# Mutating an antibody against a cupin domain protein

The target was a cupin domain-containing protein from Eubacteriales: MEKVYRFNQSEKKLVEKILDDDVAMINHMILNQEDALPEHDSNSNVYLIVVRGAISAQLGDNPAKRYEEGSIINIPGKIKMNISNVDSDQAEFFVVKAPSPRLYK

The starting antibody Fv, with each chain numbered sequentially: VH: EVQLVESGAEVKKPGSSVKVSCMASGGTDLLYVDSWVRQAPGQGLEWMGGIFEIFRYDNYAQKFQGRVTITADASTSTVYMELSSLRSEDTAVYYCARATINFGKLSLSYGLDVWGQGTTVTVSS VL: QSALTQPASLSGSPGQSITISCSGSSSDVEDYDNISWYQQHPGKAPKLIIYDVSNRRSGVSDRLSGSKSGTTASLTISGLQAEDEADYYCSSSASSSSNVFGGGTKLTVL

In silico complex, binder last:
Amino acid sequence: MEKVYRFNQSEKKLVEKILDDDVAMINHMILNQEDALPEHDSNSNVYLIVVRGAISAQLGDNPAKRYEEGSIINIPGKIKMNISNVDSDQAEFFVVKAPSPRLYK
Amino acid sequence: EVQLVESGAEVKKPGSSVKVSCMASGGTDLLYVDSWVRQAPGQGLEWMGGIFEIFRYDNYAQKFQGRVTITADASTSTVYMELSSLRSEDTAVYYCARATINFGKLSLSYGLDVWGQGTTVTVSS
Amino acid sequence: QSALTQPASLSGSPGQSITISCSGSSSDVEDYDNISWYQQHPGKAPKLIIYDVSNRRSGVSDRLSGSKSGTTASLTISGLQAEDEADYYCSSSASSSSNVFGGGTKLTVL
């Protein structure tokens, strides 16, 4: 049967883990302008879903690129990521990892 | 504020493994990195590795790559460090330490602002 | 060999100012504001005193200040007191989940 998860519908800066199980991991982020996540490698296949504002993502050795609201970015595992909000008042996005990082090596 | 409490002292034989625990209490921050730092007798601080729990991202100093594993159990607020293939040079005090990640400008800066009391691991034949 | 170079020891007299240097690569020191300083008294865990190059942690005396120029970060302690006698370490956050420490400086107050 279905399980229902809820995310915070905040208008403030936010970092929250929505779910983290053996199937997937979903994080929800709201970044203010000039906020950046620390650099790290993807530890599974990632779908990054931009729902408000825009993000800048520097992936692997590629130049940073801007991704607007409505974008879904697929990032393979073991890719260096630098994700930030350069020019939006707020950037809201979801990070879906599937398979779960628990099972990805 | 956050407090970090480490497991007790260990005496180990060369070639064996040790697993040190670090339990966090009192914290509310969701964005943090837990690190393991060791200090051999009369020596300086040596960063071993860290874990960015919200992303389940771990990273290790090159010197320890392949011998150290850092894991986290969110349900018990505990971080573990396991060091394998122990040698006498691994005799040290092992600290866990936490940094709250500062989402500043486009900076990756953080300081380890909370430290455990240290765990003495002695490796003797 | 540490990627961050500190003098092994320094000494000063009560009331003097001293500066502890921390030199490294452009990526470790110059390019980002990612330097922290730690103080460690004998038998104690290290204590964060300065972060982001120059920000004092709450409760740290204003006699302690941090700065950098080029590839060298500096910790300055003015008005030296006996309690300042400790080991001091700089560190750099080379990446989001990693650190490197300097070799440490033993400060003696004579």

All structures and outcomes here are computed predictions, with no experimental confirmation.

Design 1. Heavy Arg56Ile/Lys105Asn removed positive charges from CDR-H2 and CDR-H3. The starting antibody, our first reference, had no reliable pose, so its contacts were unknown. With these mutations, predicted binding was poorer. The pose stayed uncertain, leaving the drop unexplained.

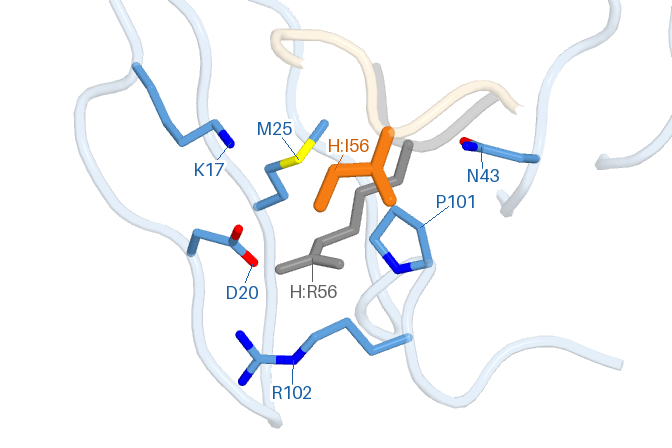
Heavy Arg56Ile near target Lys17, Asp20 and Asn43, with the old side chain gray, the new one orange and target residues blue. Dashes in these pictures mark polar contacts in a single prediction; only those that persist from model to model count as bonds in the text.

Design 2. Heavy Phe103Leu swapped a CDR-H3 ring for a smaller hydrophobic group. The antibody was predicted to bind just as tightly, and the reference stayed. A pose did emerge, with Leu103 against target Lys13, Asp35 and Leu37 and a backbone-to-backbone hydrogen bond to Ala36.

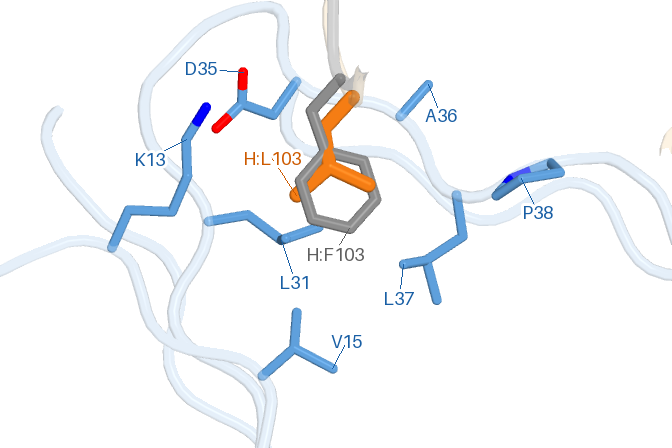
Heavy Phe103Leu beside target Lys13, Asp35, Ala36 and Leu37.

Design 3. Heavy Phe55Trp/Phe103Tyr enlarged two aromatics whose contacts in the reference were unknown. The takeaway: predicted binding held steady. The bigger rings seemed tolerated, but could not be placed reliably.

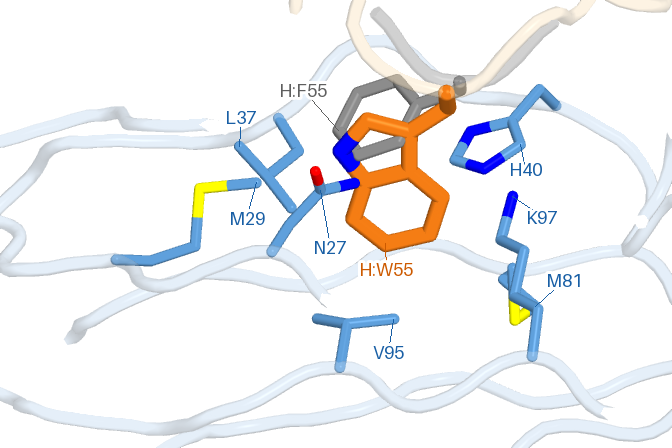
Heavy Phe55Trp near target Met29, His40 and Lys97.

Design 4. Heavy Phe55Leu/Arg56Ile made two CDR-H2 neighbors aliphatic. Modelled binding came out poorer, with no clear pose before or after. Arg56Ile had now appeared in two setbacks, though never alone.

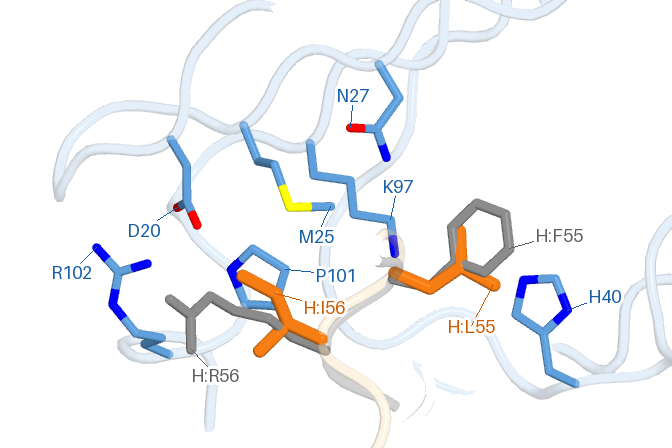
Heavy Phe55Leu/Arg56Ile near target Asp20, Met25, His40 and Lys97.

Design 5. Heavy Leu31Ile shifted a side-chain branch in CDR-H1. The antibody was expected to bind about as tightly, as might suit so conservative a swap. Neither version had dependable contacts.

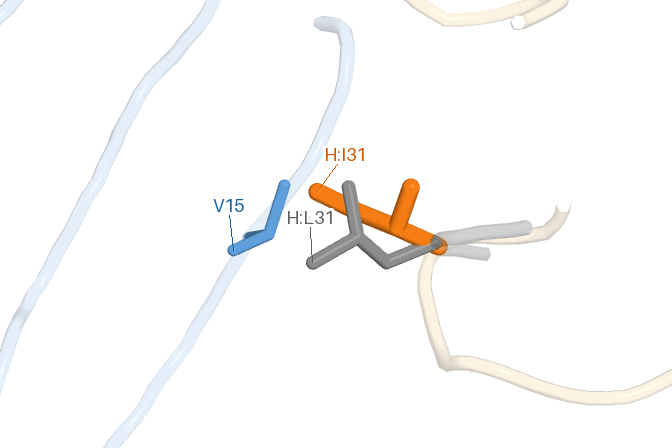
Heavy Leu31Ile near target Val15.

Design 6. Heavy Ile54Leu/Arg56Glu reshaped one CDR-H2 side chain and reversed the charge of another. The upshot was that predicted binding deteriorated. Both poses were too uncertain to show why.

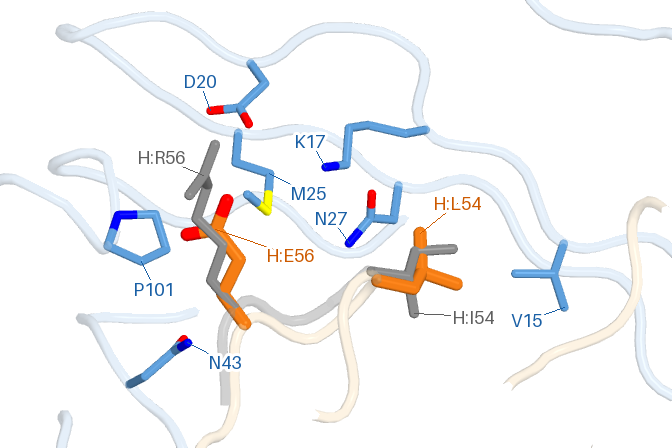
Heavy Ile54Leu/Arg56Glu near target Val15, Lys17 and Asp20.

Design 7. Heavy Tyr57Lys replaced a CDR-H2 ring, its partners still unknown, with a flexible, charged chain. Binding was likely to be poorer, by the prediction. No pose settled, but this lone mutation suggested that tyrosine offered something lysine could not.

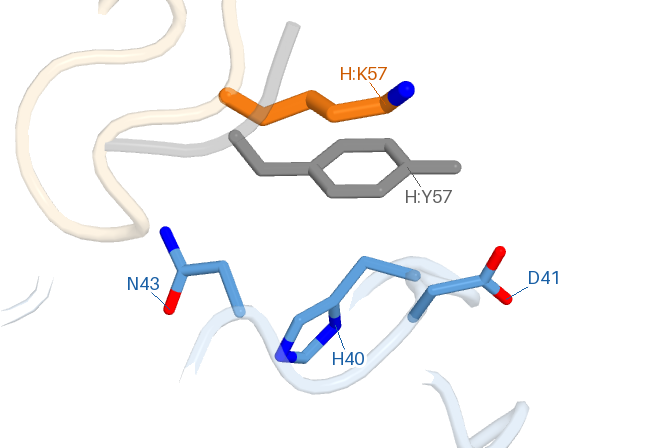
Heavy Tyr57Lys near target His40, Asp41 and Asn43.

Design 8. Heavy Ile54Tyr/Phe55Leu effectively moved an aromatic ring one position earlier. The modelled antibody bound less tightly. Again there were no trustworthy contacts to compare, and either mutation could have been responsible.

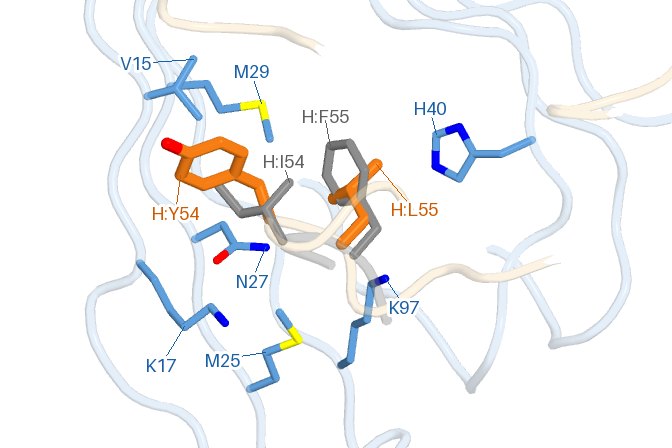
Heavy Ile54Tyr/Phe55Leu near target Val15, Asn27, Met29 and His40.

Design 9. Light Ser96Pro put a rigid residue into CDR-L3, where serine had no established partner. Here predicted binding improved, and this became the reference. A pose appeared, with Pro96 grazing target Pro38 and Glu39. Given such slight contact, proline may have helped mainly by restraining the loop.

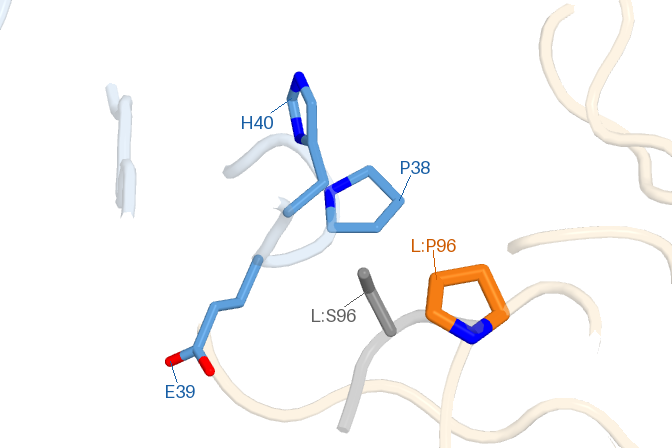
Light Ser96Pro beside target Pro38, Glu39 and His40.

Design 10. Heavy Lys105Ser shortened a side chain that had brushed target Glu34. With that mutation, expected binding was poorer. Serine made only glancing contact with target Ala36, and perhaps lacked the size or charge to engage Glu34.

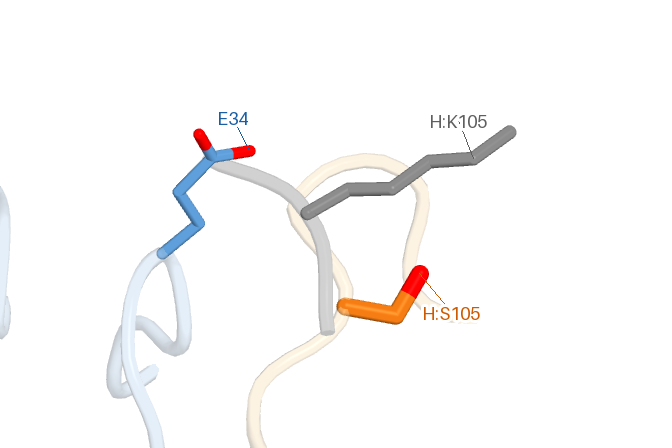
Heavy Lys105Ser near target Glu34.

Design 11. Heavy Leu30Glu/Leu31Lys put charges in place of two leucines. Both had rested on target Val15, the first also reaching Lys13 and the second Pro38. The antibody was predicted to bind far less tightly, and its pose became unreliable. Charged groups probably made poor cover for this greasy patch.

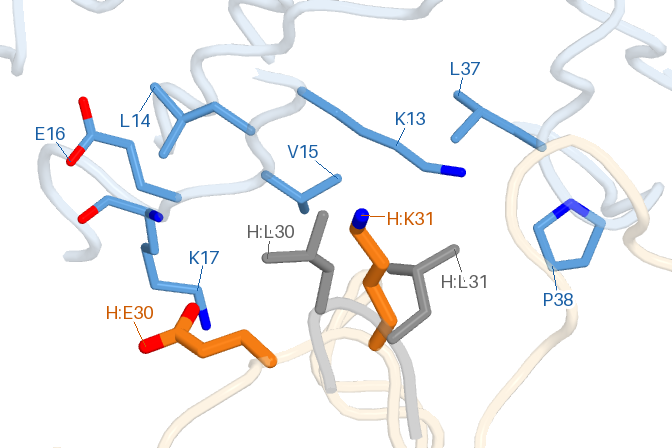
Heavy Leu30Glu/Leu31Lys laid onto the reference pose, near target Lys13, Val15 and Pro38.

Design 12. Heavy Phe103Leu/Lys105Ile/Leu106Lys/Leu108Arg reworked CDR-H3. Phe103 had lain against target Lys13, Val15, Leu31, Asp35 and Ala36, while Lys105 skimmed Glu34, Leu106 touched Ala36 and Leu108 touched Pro38. The result was better predicted binding and a new reference.

Leu103 met target Lys13, Asp35 and Leu37 and kept the backbone bond to Ala36. Ile105 packed on Glu34, so contact there did not require a positive charge. Lys106 had no stable partner, and Arg108 just reached Glu39. Heavy Ile101 gained contact with Pro38 as heavy Leu31 lost it. The loop may have seated better, but no single mutation could be credited.

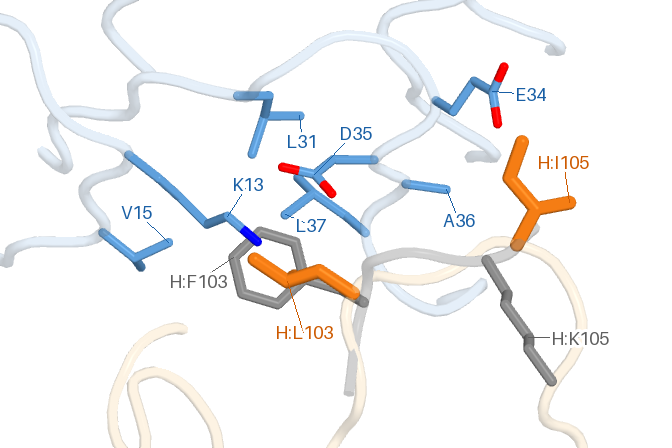
Heavy Phe103Leu/Lys105Ile beside target Lys13, Glu34, Asp35 and Leu37.

Design 13. Heavy Leu103Phe restored the ring where leucine had touched target Lys13, Asp35 and Leu37. Predicted binding was comparable, so leucine stayed. Phenylalanine traded target Leu37 for target Leu31 and retained the backbone bond to Ala36. As in design 2, either hydrophobic side chain seemed adequate.

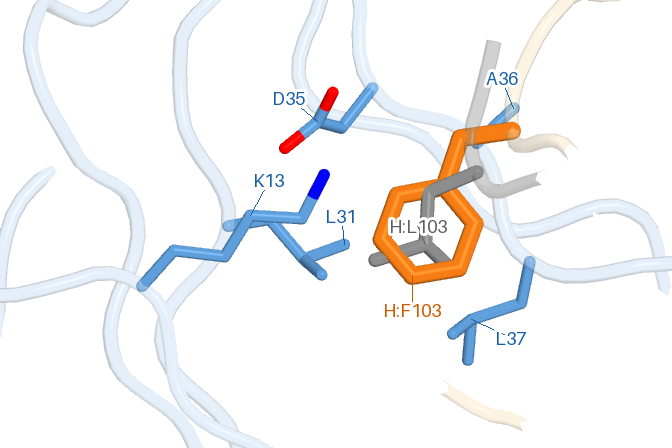
Heavy Leu103Phe beside target Lys13, Leu31, Asp35 and Leu37.

Design 14. Heavy Arg108Tyr replaced an arginine at the fringe of target Glu39. The modelled antibody bound just as tightly, and the reference was kept. Tyrosine found no lasting partner, while heavy Ile54 gained packing on target Asn27 and heavy Arg56 eased away from Lys17 and Asp20. The charge at 108 apparently mattered little.

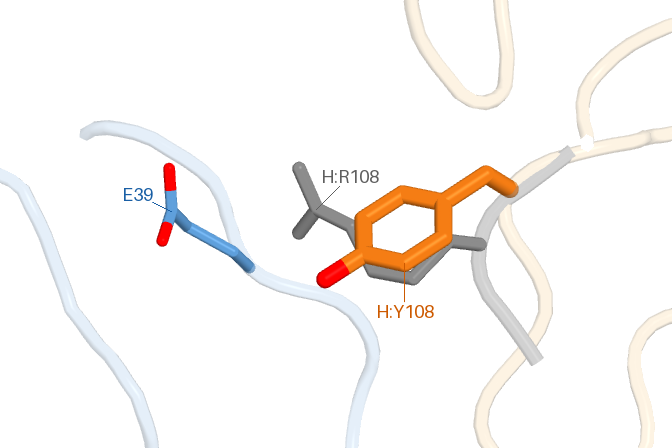
Heavy Arg108Tyr near target Glu39.

Design 15. Heavy Leu30Lys/Phe52Asn/Arg56Asn/Arg108Lys touched all three heavy loops. Leu30 had covered target Lys13 and Val15, Phe52 had packed on Pro38, and Arg108 had grazed Glu39. Arg56 had formed a salt bridge with target Asp20 and lain against Pro101 and Arg102, close to the like charges of Lys17 and Arg102. The verdict: predicted binding deteriorated sharply.

Of the new residues, only Asn56 held a steady contact, the existing backbone hydrogen bond to target Asn43. Heavy Tyr110 also left Pro38. Stripping hydrophobic cover from both Val15 and Pro38 plausibly explained much of the loss.

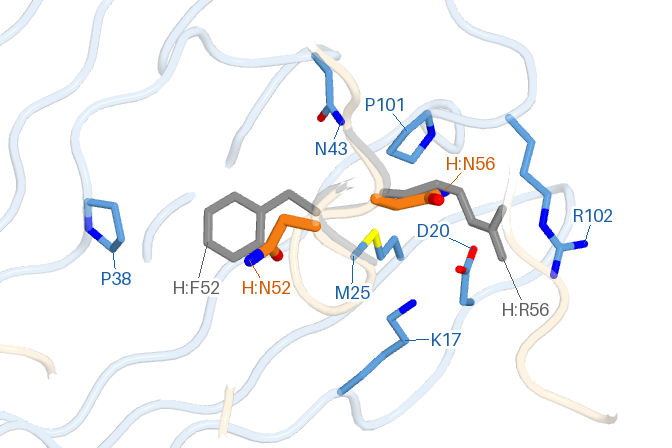
Heavy Phe52Asn/Arg56Asn near target Asp20, Pro38, Asn43 and Arg102.

Design 16. Heavy Phe52Gln/Ile54Trp removed the ring on target Pro38 and enlarged a residue that had packed on Val15 and Glu16. Binding was expected to be much poorer. Trp54 spread onto target Lys17 and Asn27, and heavy Tyr57 gained contacts, but Gln52 held nothing. Heavy Tyr110 again lost Pro38, and heavy Phe55 lost its backbone bond to Lys97. Losing Phe52 was a theme shared with design 15, though the bulky tryptophan may also have shifted the loop.

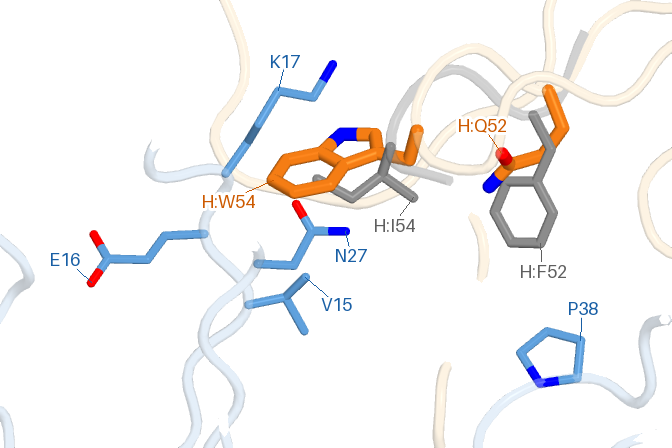
Heavy Phe52Gln/Ile54Trp near target Val15, Glu16, Asn27 and Pro38.

Design 17. Light Ser95Arg/Pro96Ile changed a serine with no regular contact and the proline resting on target Pro38. The antibody was predicted to bind more tightly and became the reference. Arg95 formed salt bridges with target Glu39 and Asp41, while Ile96 kept the Pro38 contact. Matching that acidic pair was the likeliest benefit, although the arginine was not tested alone.

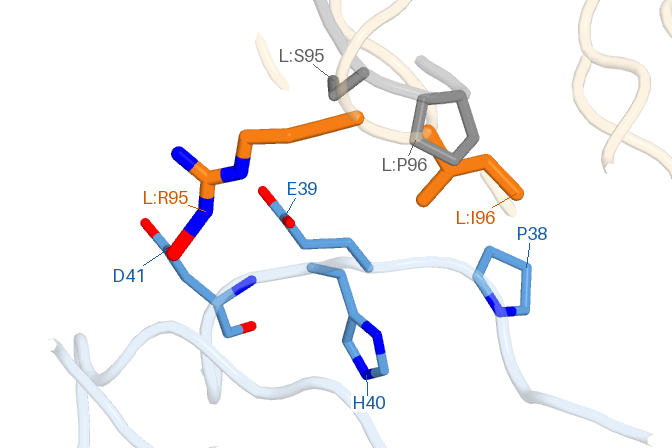
Light Ser95Arg/Pro96Ile beside target Pro38, Glu39 and Asp41.

Design 18. Heavy Arg56Gly came with light Ile96Pro. Arg56 had paired with target Asp20 and packed on Met25, Pro101 and Arg102, still near the positive charges of Lys17 and Arg102. Ile96 had sat on Pro38. This time predicted binding improved, and both mutations were kept.

Gly56 retained only the backbone bond to target Asn43, Pro96 stayed on Pro38, and heavy Leu30 gained packing on Lys13, Leu14 and Val15. Relief of repulsion seemed an incomplete explanation, since designs with Ile, Glu or Asn at 56 had all fared worse, albeit alongside other mutations. Glycine may have let the backbone settle, or the returning proline may have supplied the gain.

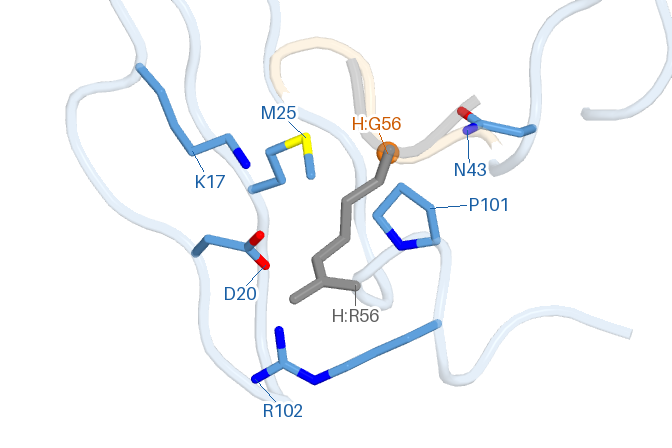
Heavy Arg56Gly near target Lys17, Asp20, Asn43 and Arg102.

Design 18 was the best overall, with a confident pose and far better predicted binding than the start. It carried heavy Arg56Gly/Phe103Leu/Lys105Ile/Leu106Lys/Leu108Arg and light Ser95Arg/Ser96Pro.

The final sequence: VH: EVQLVESGAEVKKPGSSVKVSCMASGGTDLLYVDSWVRQAPGQGLEWMGGIFEIFGYDNYAQKFQGRVTITADASTSTVYMELSSLRSEDTAVYYCARATINLGIKSRSYGLDVWGQGTTVTVSS VL: QSALTQPASLSGSPGQSITISCSGSSSDVEDYDNISWYQQHPGKAPKLIIYDVSNRRSGVSDRLSGSKSGTTASLTISGLQAEDEADYYCSSSARPSSNVFGGGTKLTVL

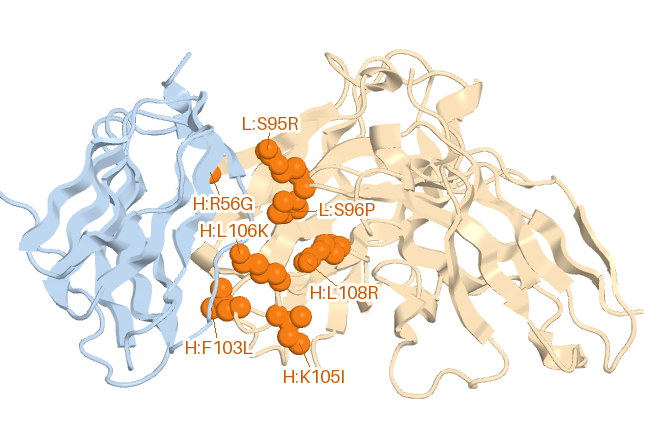
The final complex, with the target pale blue, the antibody pale orange and side chains that differ from the start as orange spheres.

For this target, the predictions favored hydrophobic cover at two spots. Heavy Leu30, Leu31 and Ile54 gathered on target Val15, while heavy Phe52, Ile101 and Tyr110 joined light Pro96 around target Pro38. Heavy Phe55 and Tyr57 set aromatic rings against target His40, and heavy 103 accepted leucine or phenylalanine while its backbone bonded to target Ala36.

Charge was favored where it had a clear partner: light Arg95 with target Glu39 and Asp41, and the unchanged heavy Glu53 with target Lys17. At heavy 56, the best design needed only glycine and its backbone bond to target Asn43.

The predictions argued against lysine at heavy 57 and serine at heavy 105. On the evidence of combined mutations, they also discouraged leucine at heavy 55, large aromatics at heavy 54 and, most strongly, charged or polar replacements at heavy 30, 31 and 52.